The target is outer membrane lipoprotein omp10 from the Rhizobium/Agrobacterium group.

Target sequence: MKIKGSLALVAAAMMLSACVSSPEPRPMPPAQPQGVEGAWVDPNGIVSTFQGGTFNTRSTDNNALLASGTYINTSPTLVEINMTSIVRRTQSRVNCALVTPTQLNCTSDTGSQFSLTRRG

Starting binder sequence: GAAERALRRFENSKALFLLDDYLGLANVYERLKRGELDEAALSDDERTHLETVRESSEEEVQRWVAFAKKMEAKRQALERAAAQ

Modelled complex:
């Protein structure tokens, strides 16, 4: 009787061990929708990337950092953003709504409005 | 028409929302380079821009100035096209 089933089990365990230095798929529930997580573009070549409660905005032409800050979801479709323009260094409060899964409409605390489209 | 729709898309963009800050920095930087900046007469916003220029590498400042100039040129081109 070949007991290579035990060896195959050991090899499978060794394969898991051999991948200890590599990314492993982790059994997580699908990331809960943060509403805004991911990359968002405007038509003028800037990209806002939201992840883990922080964001930044960069020019795609030369990767200049234009704004950064933090955000929280106040509902599945509403986001409150505390944004700092890099060159002015003052904070602005911006409230955004996910009006579709791919469109974000934003209003600043001074009444300025802008829209972003999810990249991809 | 199409030119008017393109202008409205630009007007509703995050690039325009940020543009005035970067135009302000570009103005201060260029006056500083020309030796034409009167530091005693700066507004609070201009003083902040000057501090940012002095605290940043020339490369970073040039990237911000390039953003400001490109976006302002785009705005002016769209306004001209929509006015026809």
């Amino acid at each position: 009787m070949k007991i290579k089933g035990s060896l195959a089990l050991v090899a499978a365990a060794m394969m898991l061990s051999a991948c200890v230095s590599s990314p492993e798929p982790r059994p997580m529930p699908p990331a809960q929708p943060q509403g805004v997580e991911g990359a968002w573009v405007d038509p003028n070549g800037i990209v806002s990337t939201f992840q883990g409660g922080t964001f930044n905005t960069r020019s795609t032409d030369n990767n200049a950092l234009l704004a950064s800050g933090t955000y929280i979801n106040t509902s599945p479709t509403l986001v409150e953003i505390n944004m700092t323009s890099i060159v002015r260094r003052t904070q602005s409060r911006v409230n955004c709504a996910l009006v579709t899964p791919t469109q974000l409409n934003c209003t600043s605390d001074t009444g300025s409005q802008f829209s972003l489209t999810r990249r991809g | 028409g199409a030119a008017e729709r393109a202008l409205r898309r630009f007007e509703n963009s995050k690039a325009l929302f940020l543009l005035d800050d970067y135009l302000g920095l570009a103005n201060v930087y260029e006056r500083l380079k020309r030796g034409e900046l009167d530091e005693a007469a700066l507004s609070d916003d201009e003083r902040t821009h000057l501090e940012t220029v002095r605290e940043s590498s020339e490369e970073e400042v040039q990237r911000w100035v390039a953003f400001a100039k490109k976006m302002e040129a785009k705005r002016q081109a769209l306004e001209r096209a929509a006015a026809q």

All structures and changes in binding described here are computed predictions, with none measured in the lab.

A15T/H49E yields a binder predicted to grip the target more firmly than the starting design does. In the binder's third helix, H49 hydrogen-bonds to the backbone of target V87, whereas E49 forms a salt bridge with target R88. The start of the second helix also shifts, so position 15 leaves target D42 and N44 for S108. The new charge pair is a plausible source of the gain, though this variant cannot separate the replacements. Both enter the running best.

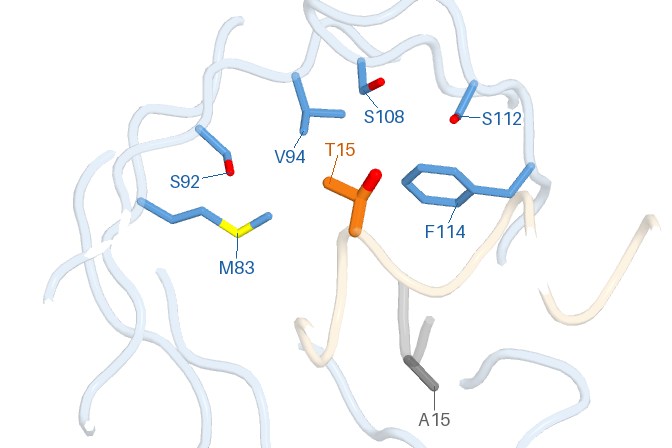
A15T, with the old binder laid onto the new pose, shows the old side chain in gray, the new one in orange, and target residues including S108, S112 and F114 in blue. Here and below, any dashes link polar atoms that lie close in one sampled model; only those that persist from model to model count as bonds in the text.

Relative to the running best, T48D seems in the model to leave complex formation unaffected. T48, in the third helix, rests against target R88 and R89. The aspartate touches only R88 and forms no salt bridge, so placing a negative charge near an arginine is apparently not enough. T48 stays.

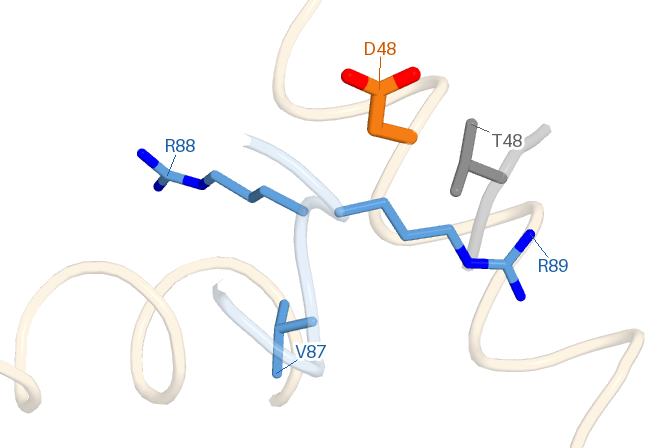
T48D is shown with target V87, R88 and R89.

In the predictions, D21I appears to compromise binding. From the second helix, D21 hydrogen-bonds to target S85 and T90 and pairs with the charge of R88. Isoleucine lies against target S85, V87 and R88 but can make none of those polar bonds, which probably explains the loss. D21 is retained.

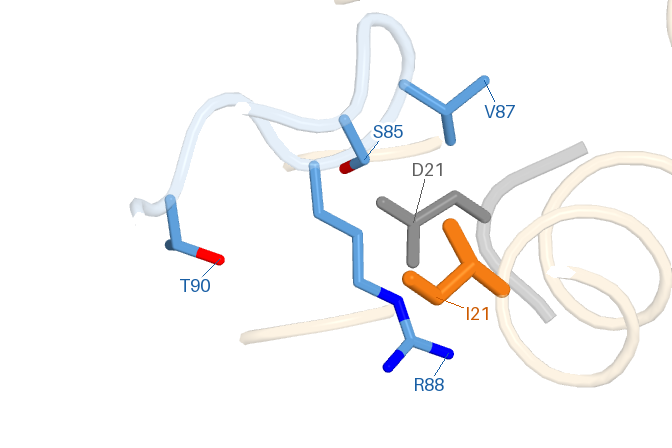
D21I is shown with target S85, V87, R88 and T90.

Our model suggests that K70I does not affect recognition of the target. K70, in the fourth helix, forms a salt bridge with target D61, which isoleucine hardly reaches. This bridge seems dispensable, as charge pairs often are when water competes for them. The running best is unchanged.

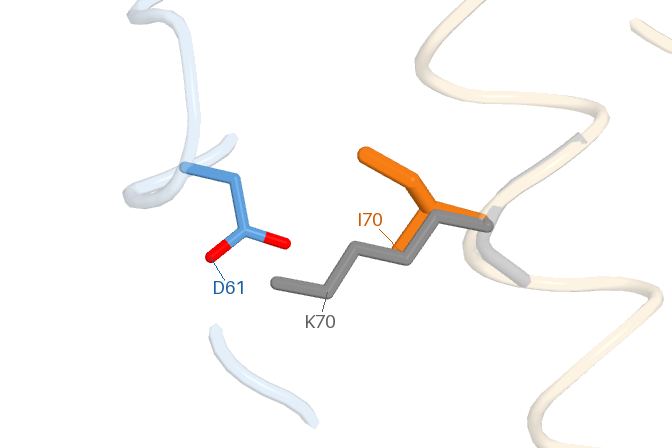
K70I is shown with target D61.

If L25F is engineered into this binder, the target is expected to find it a tighter partner. Both side chains meet target V87 from the second helix, and with phenylalanine present, binder Y22 gains a hydrogen bond to the backbone of target I86. The larger ring may cover the valine better and help seat the neighboring tyrosine. F25 is carried forward.

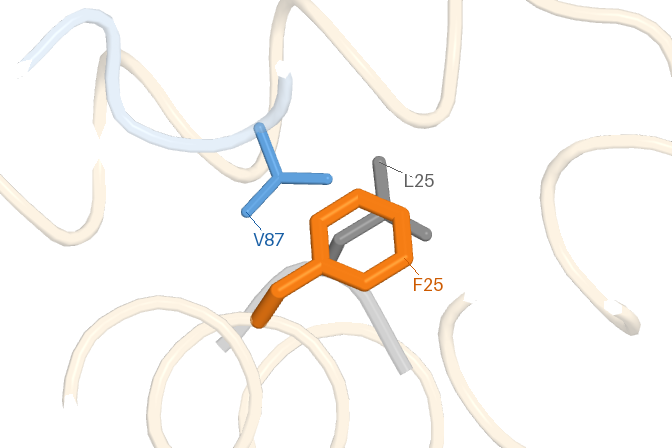
L25F is shown with target V87.

Following F25L/M71Y, predicted binding is reduced. In the fourth helix, Y71 keeps methionine's contact with target N44 and adds hydrogen bonds to that residue's backbone and to target D61. Meanwhile, binder D21 loses its bond to target T90. Undoing the favorable L25F could account for the decline, so the tyrosine cannot be judged alone. Neither replacement is kept.

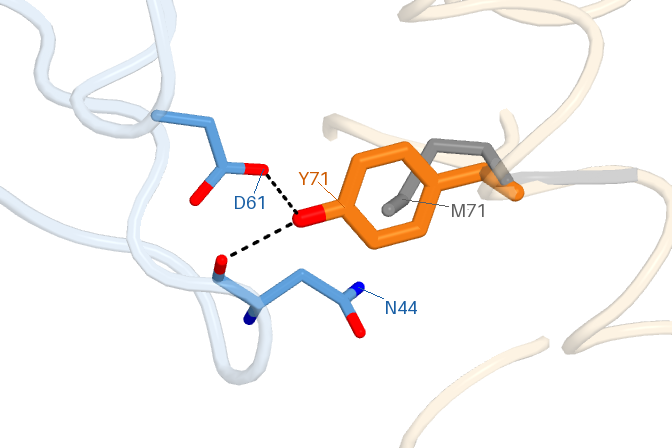
M71Y is shown with target N44 and D61.

T15A yields a binder predicted to grip the target just as firmly as the running best. In the current pose, T15 sits back beside target D42 and N44 and hydrogen-bonds to both. Alanine loses the side-chain bonds but keeps a backbone bond to D42. The hydroxyl thus seems to add little, which points to H49E as the likelier source of the earlier gain. T15 remains.

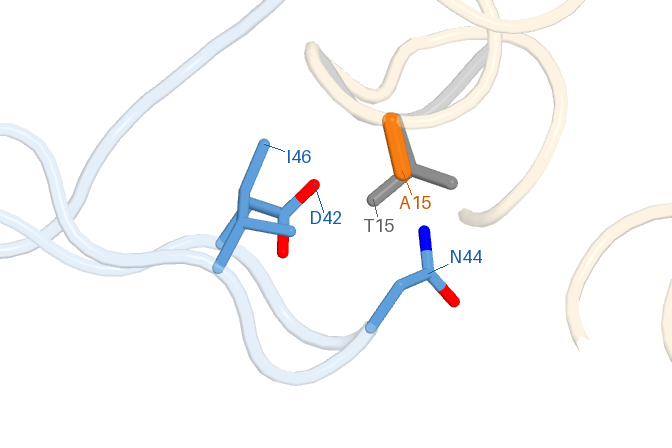
T15A is shown with target D42, N44 and I46.

Relative to the running best, D45N/E55D is predicted to make no real difference to complex formation. Both positions lie in the third helix. N45 touches target R88 as aspartate does, while the shorter D55 loses the salt bridge that E55 makes with target R89. That bridge appears to matter little, and the pair is set aside.

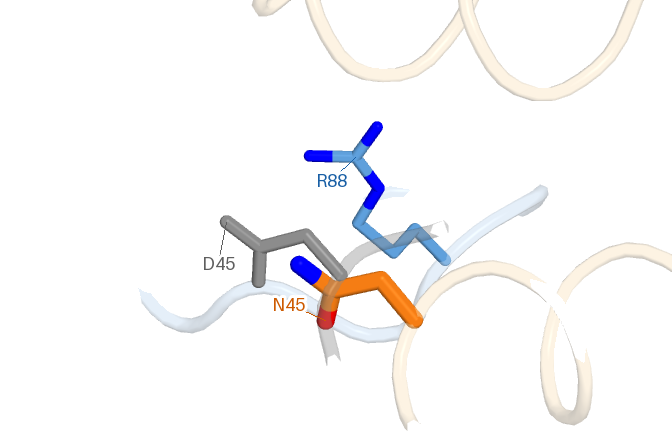
D45N is shown with target R88.

According to the calculations, D45F/E49A weakens binding. F45 still lies against target R88, but A49 gives up its salt bridge to that arginine and only grazes target V87. Binder D20 also loses a backbone hydrogen bond to R88. Since position 45 has already tolerated losing its charge, the missing E49 is the likelier cause, although the bulky phenylalanine may contribute. Both acids stay.

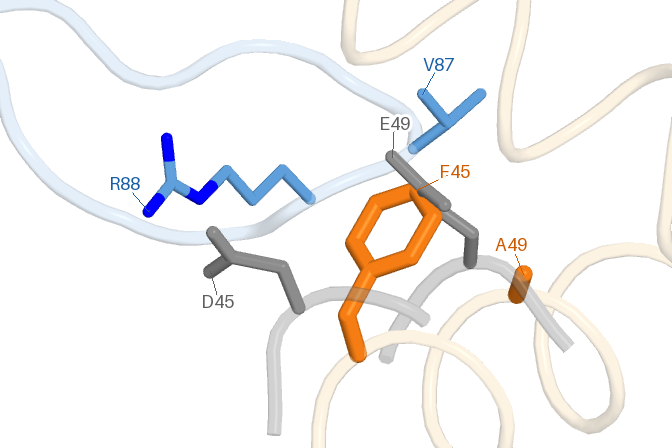
D45F/E49A is shown with target V87 and R88.

Our model suggests that F10L/Y22W greatly hinders recognition of the target. L10, in the first helix, preserves the contact with target N44. In the second helix, W22 still meets target L66 and V87, but the hydrogen bonds that Y22 makes to the backbones of target L66 and I86 disappear. Tryptophan offers a ring without tyrosine's hydroxyl, which makes it the main suspect, though F10L is not cleared. Neither is adopted.

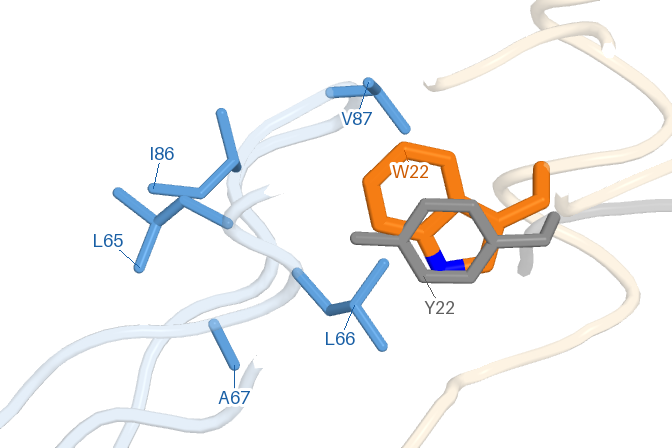
Y22W is shown with target L65, L66, A67, I86 and V87.

With K14L engineered into the binder, the target is predicted to find it a tighter partner. At the start of the second helix, K14 lies among target I46, T57, F114 and L116 and hydrogen-bonds to target S48 and T57. Leucine gives up the bonds but keeps the packing, and binder L18 gains contact with target A67. This largely nonpolar strand surface probably favors a side chain with no charge to bury. L14 joins the running best.

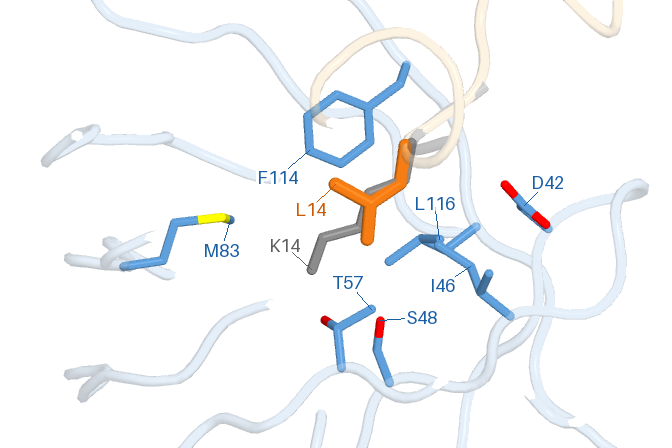
K14L is shown with target I46, S48, T57, F114 and L116.

Following L14Y/T52V, computed binding is essentially unaltered. Y14 keeps leucine's contacts, reaches target M83 and hydrogen-bonds to target T57. In the third helix, V52 still touches target V87 but lacks threonine's bond to its backbone. Either both replacements matter little or their effects cancel, and the running best stands.

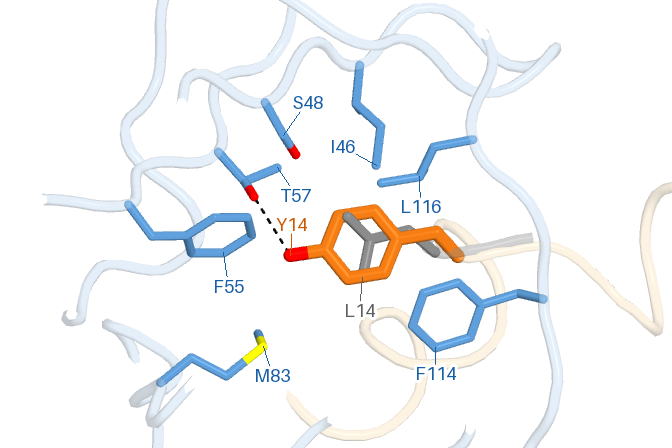
L14Y is shown with target I46, T57, M83, F114 and L116.

E11S/T48V yields a binder whose modelled grip matches that of the running best. Position 11, in the first helix, only brushes target Q113 with either side chain. Valine resembles threonine in shape and rests against target R88 and R89 in the same way, so the hydroxyl at 48 seems unnecessary. Neither is carried forward.

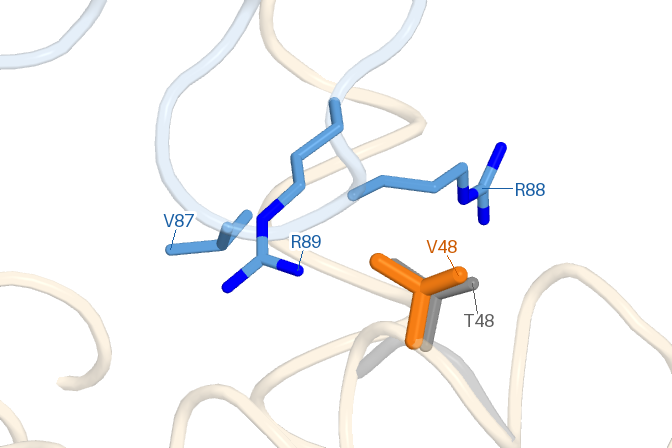
T48V is shown with target V87, R88 and R89.

Relative to the running best, L14F/T48V seems to leave predicted complex formation unaffected. V48 again preserves the contacts with the target's two arginines. F14 extends to target F55 and M83, while binder N12 loses its backbone hydrogen bond to target S115. The site evidently has room for a ring, but the extra contacts bring no net advantage, and L14 and T48 stay.

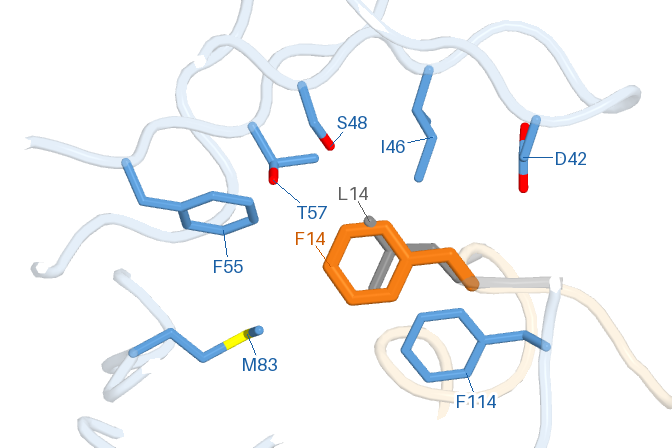
L14F is shown with target I46, F55, T57, M83 and F114.

In the predictions, T15Y appears to compromise binding. Tyrosine keeps the backbone bond to target D42 and reaches target I46, but loses threonine's side-chain bonds to target D42 and N44. Alanine loses those without harm, so bulk is the more likely problem. Consistent with a displaced helix end, binder N12 parts from target S115 and binder L14 from target T57. T15 is retained.

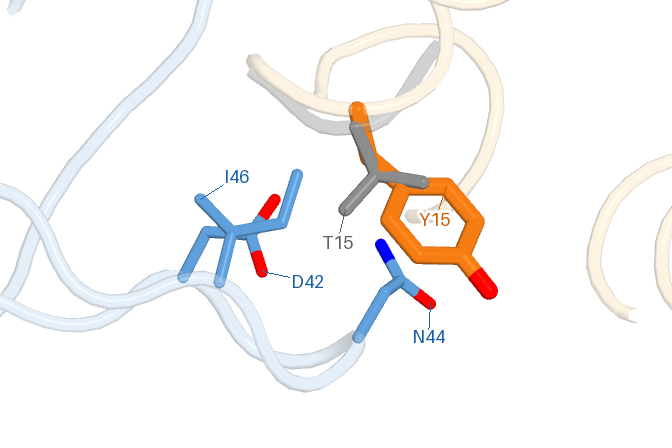
T15Y is shown with target D42, N44 and I46.

Our model suggests that Y22Q severely hinders recognition of the target. Glutamine turns toward target S85 and R88, abandoning both the packing against target L66 and V87 and the backbone bonds to target L66 and I86. It hydrogen-bonds to S85, while binder D21 loses its own bond there. Together with the tryptophan variant, this suggests that the site needs a ring and a well-placed hydroxyl at once. Y22 stays.

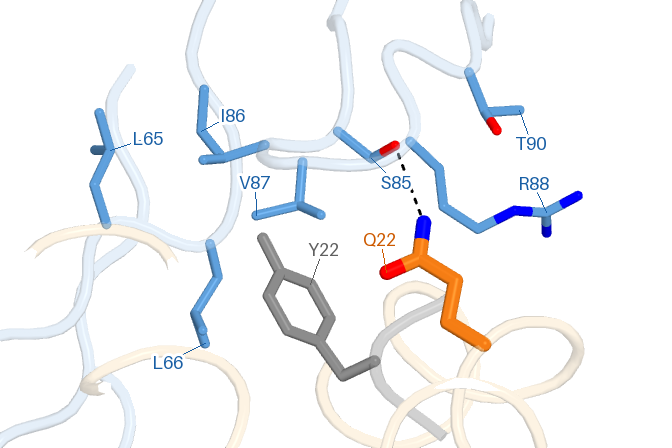
Y22Q is shown with target L66, S85, I86, V87 and R88.

If L14M/T48R is engineered into this binder, the target is expected to find it an unchanged partner. Flexible M14 covers leucine's contacts plus target F55 and M83. R48 lies along target R88 and R89 and hydrogen-bonds to the backbone of R88, with no evident penalty for the like charges. Both positions appear permissive, and the running best holds.

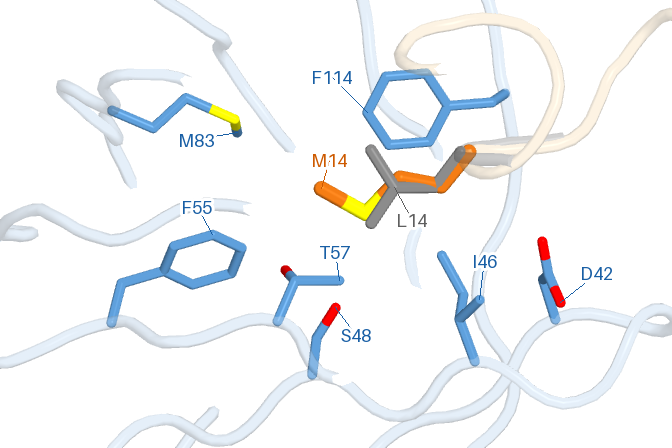
L14M is shown with target I46, F55, T57, M83 and F114.

Following R63L, predicted binding is about the same. This fourth-helix position hydrogen-bonds to target N62 through its own backbone, which leucine can do as well as arginine. Leucine also touches target A64, to no apparent benefit, so R63 remains.

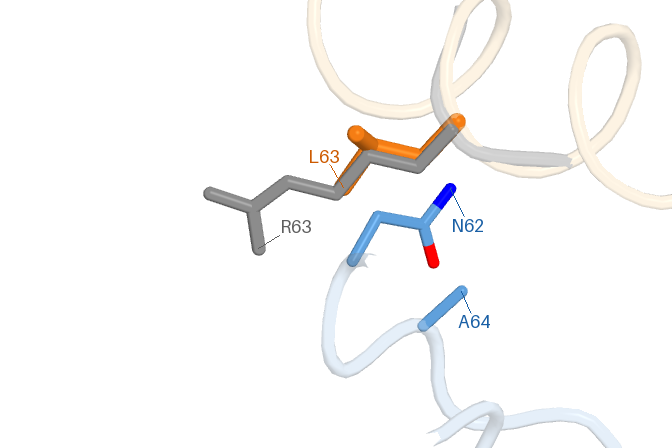
R63L is shown with target N62 and A64.

The best design overall carries K14L/A15T/L25F/H49E and is predicted to bind far better than the starting design, with a confidently modelled interface.

Final binder sequence: GAAERALRRFENSLTLFLLDDYLGFANVYERLKRGELDEAALSDDERTELETVRESSEEEVQRWVAFAKKMEAKRQALERAAAQ

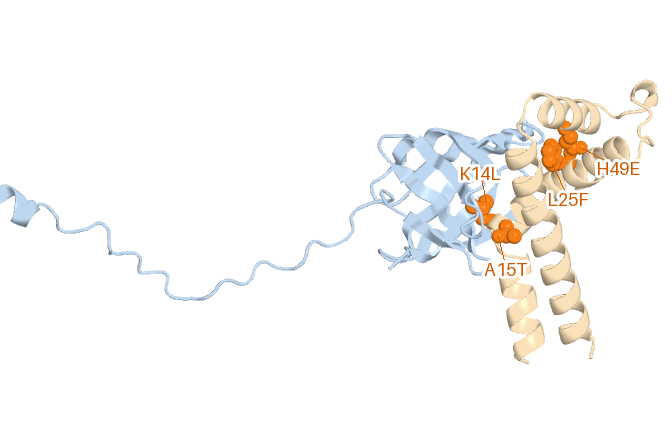
The final complex shows the target in pale blue and the binder in pale orange, with side chains that differ from the start as orange spheres.

The predictions favor a binder that holds the target's S85 to T90 stretch with both rings and acids. Tyrosine at binder position 22 appears especially important, covering target L66 and V87 while bonding to the target backbone, and phenylalanine at 25 is preferred to leucine beside V87. Aspartate at 21 and, less certainly, glutamate at 49 anchor target R88. On the strand surface around target I46, F114 and L116, binder position 14 favors an uncharged, mostly nonpolar side chain: leucine suffices, and methionine, phenylalanine and tyrosine are tolerated in the combinations tried.

The predictions argue against replacing Y22, trading the polar bonds of D21 for hydrophobic contact, removing the acids at 45 and 49 together, or putting a bulky ring at 15, where alanine or threonine fits. Binder positions 48, 63 and 70 leave more freedom, and the salt bridges to target D61 and R89 appear optional.